# Nanobody design against a Paenibacillus PucR family regulator

The target was a PucR family transcriptional regulator from an unclassified Paenibacillus, possibly a single domain of it.

Target sequence: MSIRQPAEDLNAFMAEVFEPLQPAKGQTGGLEETLMTYMACGGSAVQAAAALHIHINTLYQRIHKIEEILGMSLSNQEHLLHLQLVCYLKQTYRSS

Starting nanobody, numbered sequentially along the chain: EVQLVESGGGLVQAGGSLRLSCVASGITLKNDELAWYRQPPGNERDWVATIFETETYYADSVKGRFTVSRDNAKNTLYLQMNSLEPEDTATYYCWDQENRIWGQGTLVTVSS

Predicted structure:
Amino acid sequence: MSIRQPAEDLNAFMAEVFEPLQPAKGQTGGLEETLMTYMACGGSAVQAAAALHIHINTLYQRIHKIEEILGMSLSNQEHLLHLQLVCYLKQTYRSS
Amino acid sequence: EVQLVESGGGLVQAGGSLRLSCVASGITLKNDELAWYRQPPGNERDWVATIFETETYYADSVKGRFTVSRDNAKNTLYLQMNSLEPEDTATYYCWDQENRIWGQGTLVTVSS
């Protein structure tokens, strides 16, 4: 089944998560990529750090920053599920 | 029932040592990505150490002082904490990534 009627609604749903993660002028980017990679690795810090080619300490620092910005905790199962869904939709939506 | 139970916390003088244990029941810890976190009073839960297979990783603040290890025969994760400082005061939690479960925590208080 094609869910095309709410394409603008899907963008708004995804933007709730990803817009706050965009770097401000002069700020370090990569938080969206970090979140997407972390979720693609099933929440494994070891695998995500390897996929991003960064030290695991840097991964944990970025995850903490993401949690700060979003007001969420990845130790909370409902927040984790929410972020997993949003990341899946962003990947699927962009590749259509 | 799946549980992680931490123990070994307590009051210790600065410079002292403690060994924390995290015993699993209902699951096997072998091959899991396992971690220790800590929550200082009034603060967020912070990452401390991770073990996966034979590889170990540590936050910069504890590197060289803490050692994470696993005993598969006892289905237990350990954190050896040496050269403790007051800033290490926190509730310590174990985390199993594969099963997405936290322990209930064990309090470590380091007095000056």
């Amino acid at each position: 089944m094609s869910i095309r009627q709410p394409a603008e609604d899907l963008n708004a749903f995804m933007a709730e998560v990803f817009e706050p993660l965009q770097p401000a002028k002069g700020q370090t980017g990569g938080l969206e990529e970090t979140l997407m990679t972390y979720m693609a690795c099933g929440g494994s810090a070891v695998q995500a750090a390897a996929a991003l080619h960064i030290h695991i300490n840097t991964l944990y620092q970025r995850i903490h920053k993401i949690e700060e910005i979003l007001g969420m905790s990845l130790s909370n199962q409902e927040h984790l599920l929410h972020l997993q869904l949003v990341c899946y939709l962003k990947q699927t939506y962009r590749s259509s | 029932e799946v549980q992680l139970v931490e123990s070994g916390g307590g009051l210790v003088q600065a410079g002292g040592s403690l060994r924390l244990s995290c015993v699993a029941s209902g699951i096997t810890l072998k091959n899991d990505e396992l971690a220790w976190y800590r929550q200082p009073p009034g603060n967020e839960r912070d990452w401390v150490a991770t073990i996966f297979e034979t590889e170990t990783y540590y936050a910069d603040s504890v590197k060289g002082r803490f050692t994470v290890s696993r005993d598969n025969a006892k289905n237990t994760l350990y954190l050896q904490m040496n050269s403790l400082e007051p800033e290490d005061t926190a509730t310590y939690y174990c985390w199993d990534q594969e099963n997405r479960i936290w322990g209930q925590g064990t309090l470590v208080t380091v007095s000056s």

Nothing here was measured: all structures and binding effects are computational predictions.

## Round 1

With T50Y and Y57F in CDR2, the binder was predicted to bind far worse than the starting design, which remained the current lead. Binder T50 had hydrogen-bonded to target Y60, and binder Y57 had packed against target I56. The variant had no reliable pose; a bulky tyrosine at 50 may have crowded the interface.

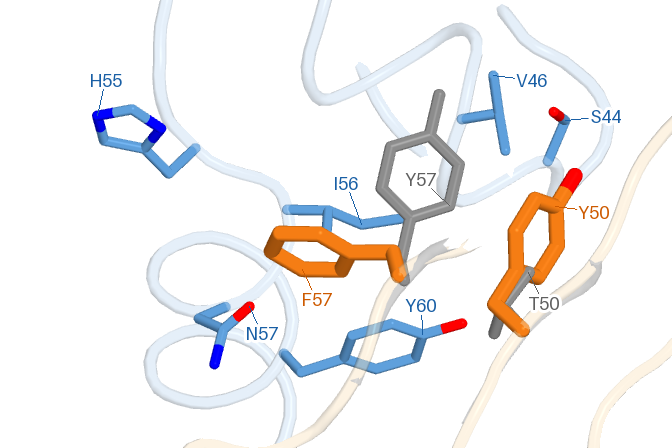
T50Y and Y57F laid onto the earlier pose near target V46, I56 and Y60, with old side chains gray, new ones orange and target residues blue. Dashes in these pictures mark polar contacts in a single prediction; a bond that most other predictions lack is treated as absent in the text.

## Round 2

Y57I and Q97H made predicted binding much worse and were dropped. They replaced the ring against target I56 and a CDR3 glutamine that hydrogen-bonded to the target G42 backbone while resting on G43 and S44. With no dependable pose, neither could be singled out.

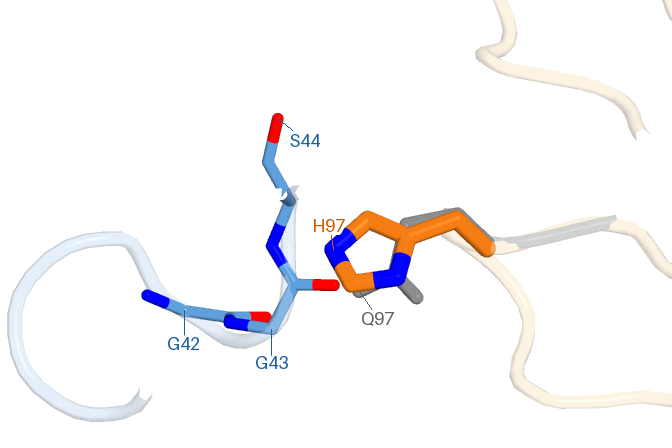
Q97H laid onto the earlier pose beside target G42, G43 and S44.

## Round 3

The pair E33Y and Y58H was also predicted to bind far worse. Binder E33, in CDR1, had hydrogen-bonded to target S44 and the A45 backbone and packed against S44 and V46. Binder Y58 had bonded through its backbone to target N57. The variant could not be placed confidently, perhaps because tyrosine fitted the glutamate's polar site poorly.

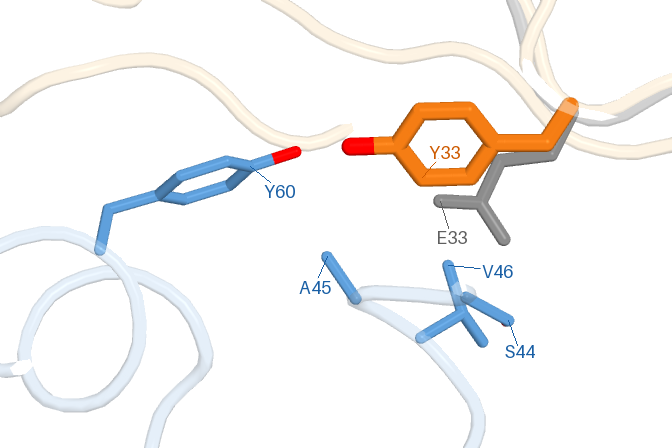
E33Y laid onto the earlier pose near target S44, A45 and V46.

## Round 4

Y58L with W95S gave a design predicted to bind worse, so the lead stayed. Binder W95 had no steady target contact, and leucine could in principle have kept the backbone bond at 58. The old contacts did not explain the loss, and the new pose was uncertain.

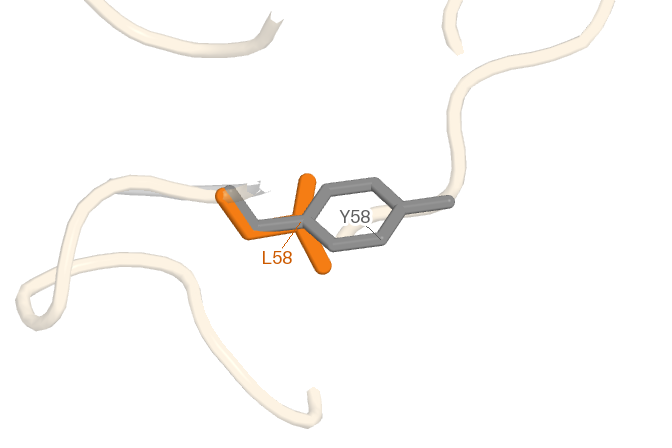
Y58L, with no target residue near enough to draw.

## Round 5

E33N and Y58G left predicted binding about the same and were not kept. The binder took a different pose, in which its N33 packed against target I54 and hydrogen-bonded to T58 and the H55 backbone. Binder G58 made no steady contact. The tie therefore did not show that the original pose tolerated these changes.

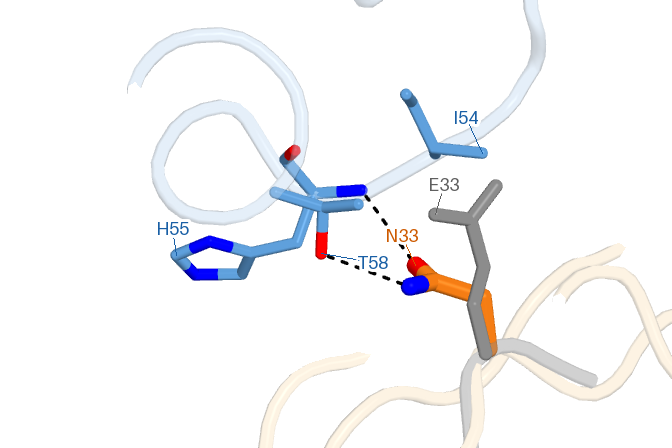
E33N near target I54, H55 and T58, with the old binder laid onto the new pose.

## Round 6

Combining E33F and A59Y led to much worse predicted binding, and both were discarded. No trustworthy pose emerged. Binder A59 had made no steady contact, while phenylalanine could not supply E33's side-chain hydrogen bonding at target S44 and A45, a plausible cause.

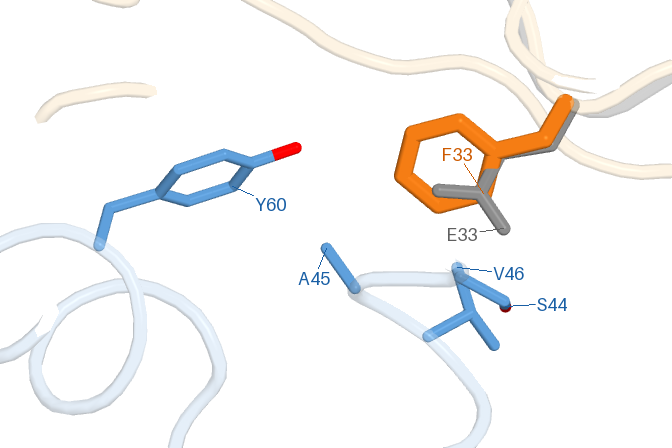
E33F laid onto the earlier pose near target S44, A45 and V46.

## Round 7

The design carrying N31G and Y57W was predicted to bind better and became the current lead. Binder position 31 had no steady contact before or after. Where Y57 had packed against target I56, W57 reached both I56 and V46. The larger indole probably covered these hydrophobic helix residues more fully, though an indirect contribution from G31 remained possible.

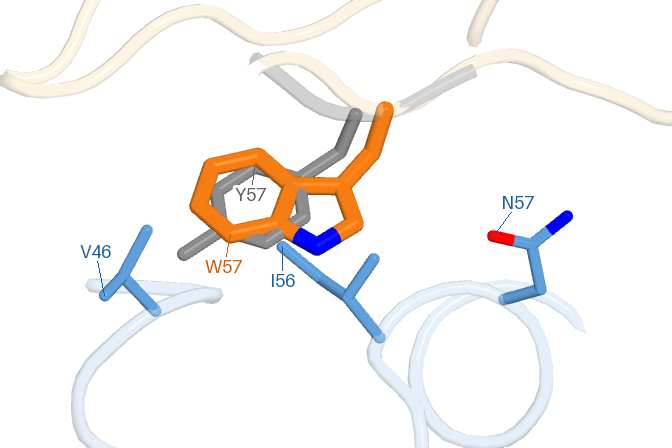
Y57W beside target V46, I56 and N57.

## Round 8

Y58K and Q97F were predicted to bind far worse than the new lead, which stood. The variant lacked a convincing pose. Lysine retained the backbone that had bonded to target N57, but phenylalanine had no amide to offer target G42, which may have mattered more.

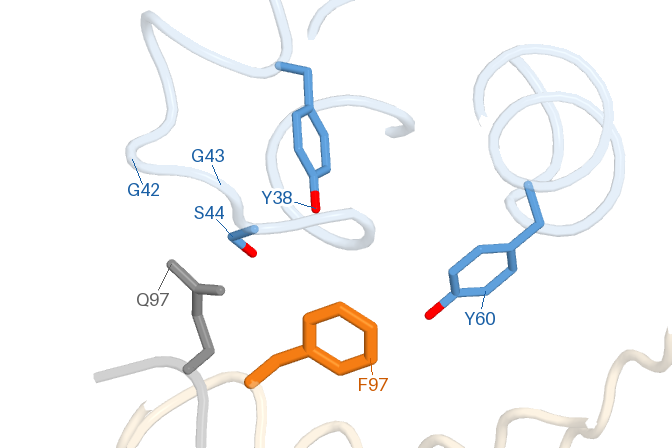
Q97F near target Y38, G42, G43, S44 and Y60.

## Round 9

After Y58G and R100P, predicted binding was much worse, and neither was retained. Binder R100 had packed against target G42 and hydrogen-bonded to its backbone. Proline cannot donate that bond, and both substitutions could have altered the binder's backbone shape. No pose was secure enough to tell.

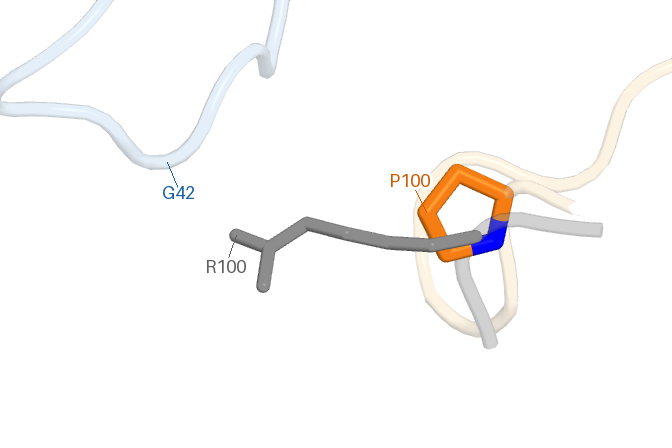
R100P laid onto the earlier pose beside target G42.

## Round 10

E53K together with Y58R was predicted to bind better, making this the current lead. Binder position 53 still had no steady contact, R58 kept the backbone bond to target N57, and binder Q97 lost its packing on target G43. These contacts did not account for the gain. The more positive CDR2 might have helped electrostatically.

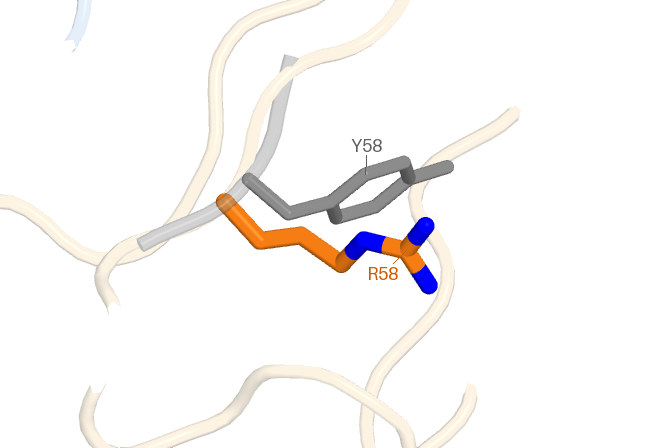
Y58R, with no target residue within drawing range.

## Round 11

F52R and the reversion R58Y produced far worse predicted binding and were set aside. Binder R52 packed against target V46 as F52 had, whereas the restored Y58 only grazed target N57 in place of a backbone hydrogen bond. Either that weakened contact or a charge beside hydrophobic V46 could have contributed.

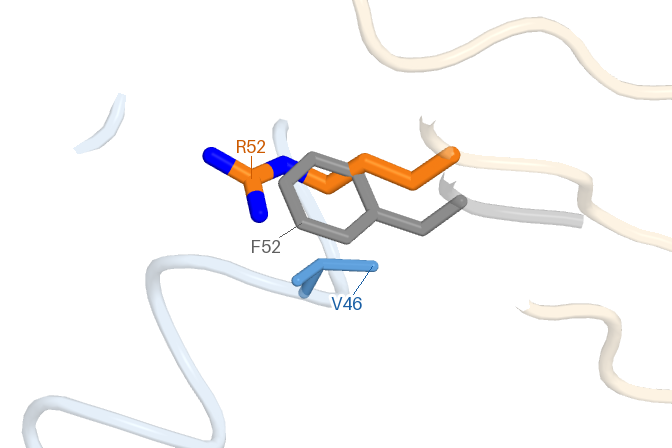
F52R against target V46.

## Round 12

With E33D and R58H, the binder was predicted to bind much worse, leaving the lead unchanged. The pose shifted: binder D33 met target I54, H55 and T58, as N33 had in round 5, and binder H58 made no steady contact. Both shorter replacements had left target S44 and A45, suggesting that glutamate's reach mattered, although position 58 changed both times too.

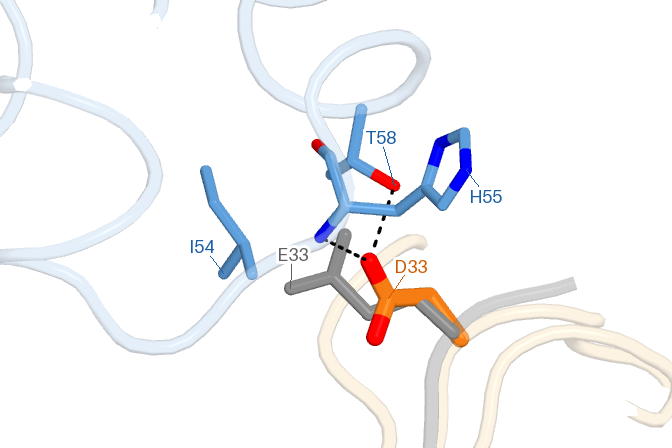
E33D near target I54, H55 and T58, with the old binder laid onto the new pose.

## Round 13

T50V and R100W gave a design predicted to bind better, and it took over as the current lead. Binder V50 packed against target Y60 where threonine had hydrogen-bonded. Binder W100 gave up arginine's bond to target G42 but lay against G42, G43 and L80. Glycines leave a loop's backbone exposed, which probably suited a flat ring.

Elsewhere, binder E33 gained a bond to the target V46 backbone, and framework D46 packed against and hydrogen-bonded to target H64. Binder R58 lost its bond to target N57. The benefit could not be divided between the two changes.

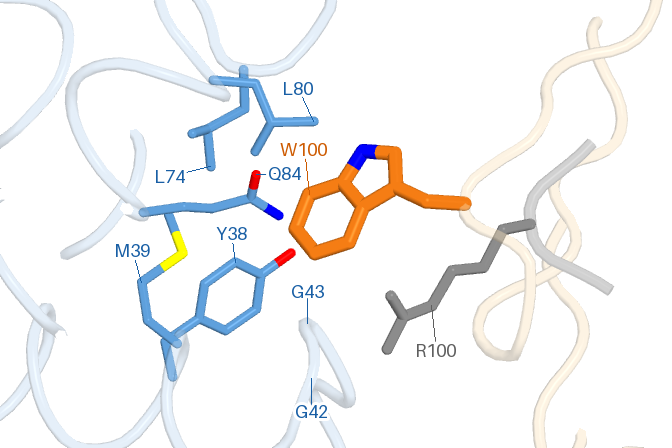
R100W among target Y38, M39, G42, G43 and L80.

## Round 14

L34T with F52R made essentially no difference to predicted binding, so the lead was kept. Binder position 34 had no steady contact either way, and R52 packed against target V46 and Q47 just as F52 did, presumably using its aliphatic stem. Binder Q97 gained packing on target G42 and G43, while binder W95 lost the lead's contact with G43. This tolerance hinted that R58Y had been the costlier change in round 11, albeit in a different lead.

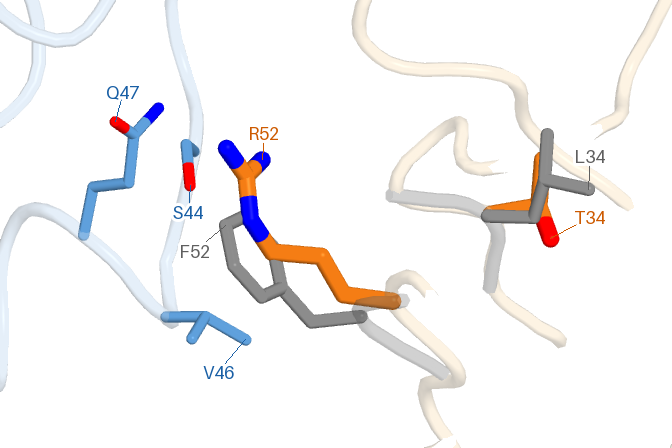
F52R and L34T, shown with target S44, V46 and Q47.

## Round 15

When F52R was paired with W100G, the design was predicted to bind far worse and was dropped. Binder R52 again packed against target V46 and Q47, and Q97 again replaced W95 on target G43. Binder G100, however, lost the tryptophan's hold on target G42, G43 and L80. Since F52R had been tolerated alongside L34T, the missing indole was the likely cause.

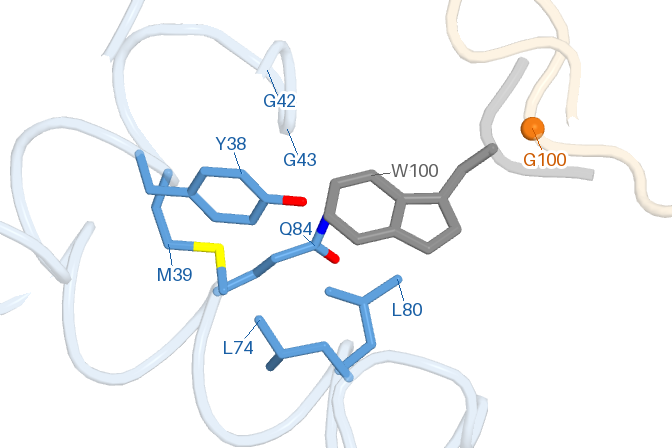
W100G near target Y38, M39, G42, G43 and L80.

## Round 16

W57F and Q97G resulted in much worse predicted binding, and the lead held. They shrank the ring spanning target V46 and I56 and removed the side chain that bonded to target G42 and packed against S44. The binder's placement was too uncertain to separate the effects.

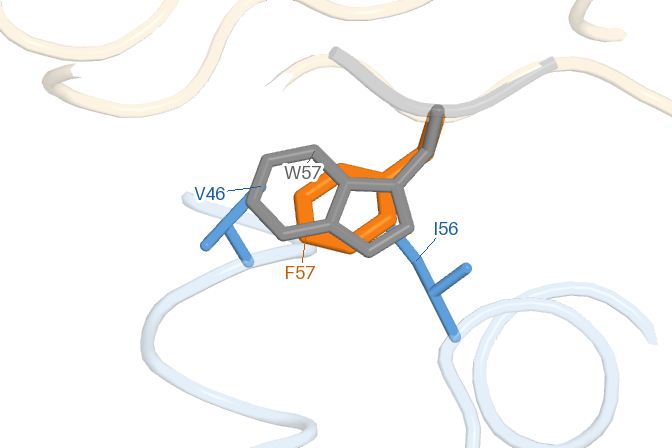
W57F laid onto the earlier pose near target V46 and I56.

## Round 17

The variant with V50W and W57M was predicted to bind far worse and was not kept. It had no reliable pose. As with tyrosine in round 1, a large ring at binder position 50 may not have fitted against target Y60, and methionine may have covered target V46 and I56 less well.

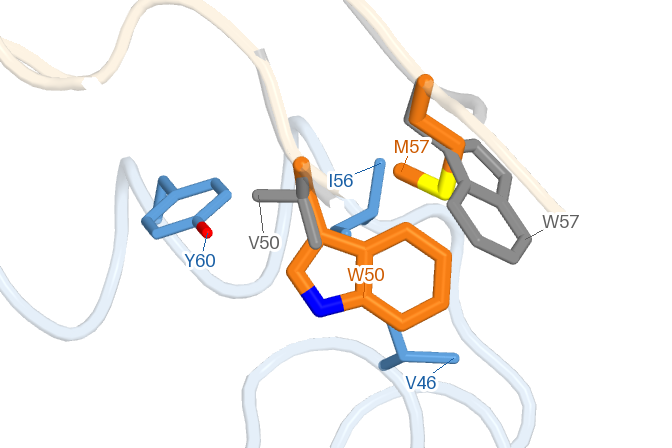
V50W and W57M laid onto the earlier pose near target V46, I56 and Y60.

## The final design

The best design came from round 13 and carried N31G, T50V, E53K, Y57W, Y58R and R100W. It was predicted to bind far better than the start, with moderate confidence in the modelled interface.

Final sequence: EVQLVESGGGLVQAGGSLRLSCVASGITLKGDELAWYRQPPGNERDWVAVIFKTETWRADSVKGRFTVSRDNAKNTLYLQMNSLEPEDTATYYCWDQENWIWGQGTLVTVSS

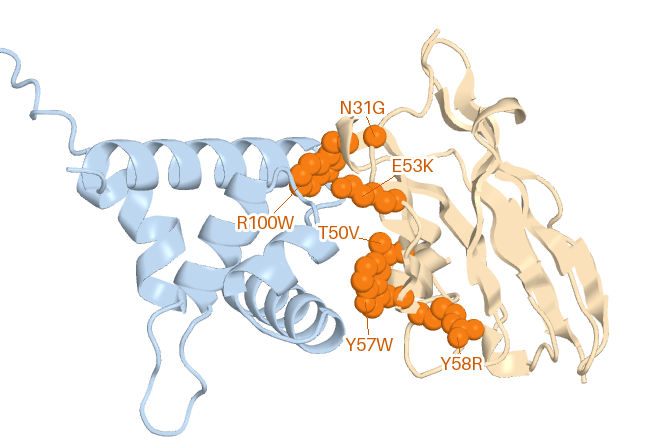
The final complex, with the target pale blue, the binder pale orange and side chains that differ from the start as orange spheres.

## What the target wants from a binder

The predictions favored tryptophans on two target patches: binder W57 across V46 and I56, and binder W100 over G42, G43 and L80. They also favored a compact residue such as valine at binder 50 against target Y60, a long acidic E33 at target S44 and the A45–V46 backbone, and the Q97 amide at target G42. Binder 52 accepted phenylalanine or arginine against target V46 and Q47. Arginine was preferred at binder 58, for reasons the contacts left unclear.

The binder's framework contributed too, with W47 on target N57 and Y60, D60 bonded to N57, D46 at H64 and W102 on S75. Binder E44 sat near the like-charged target E67, a possible liability that was never tested.

The predictions argued against large rings at binder 33 or 50, side chains smaller than tyrosine at 57, replacing Q97, and glycine or proline at 100. Because changes always came in pairs, these preferences remain inferences.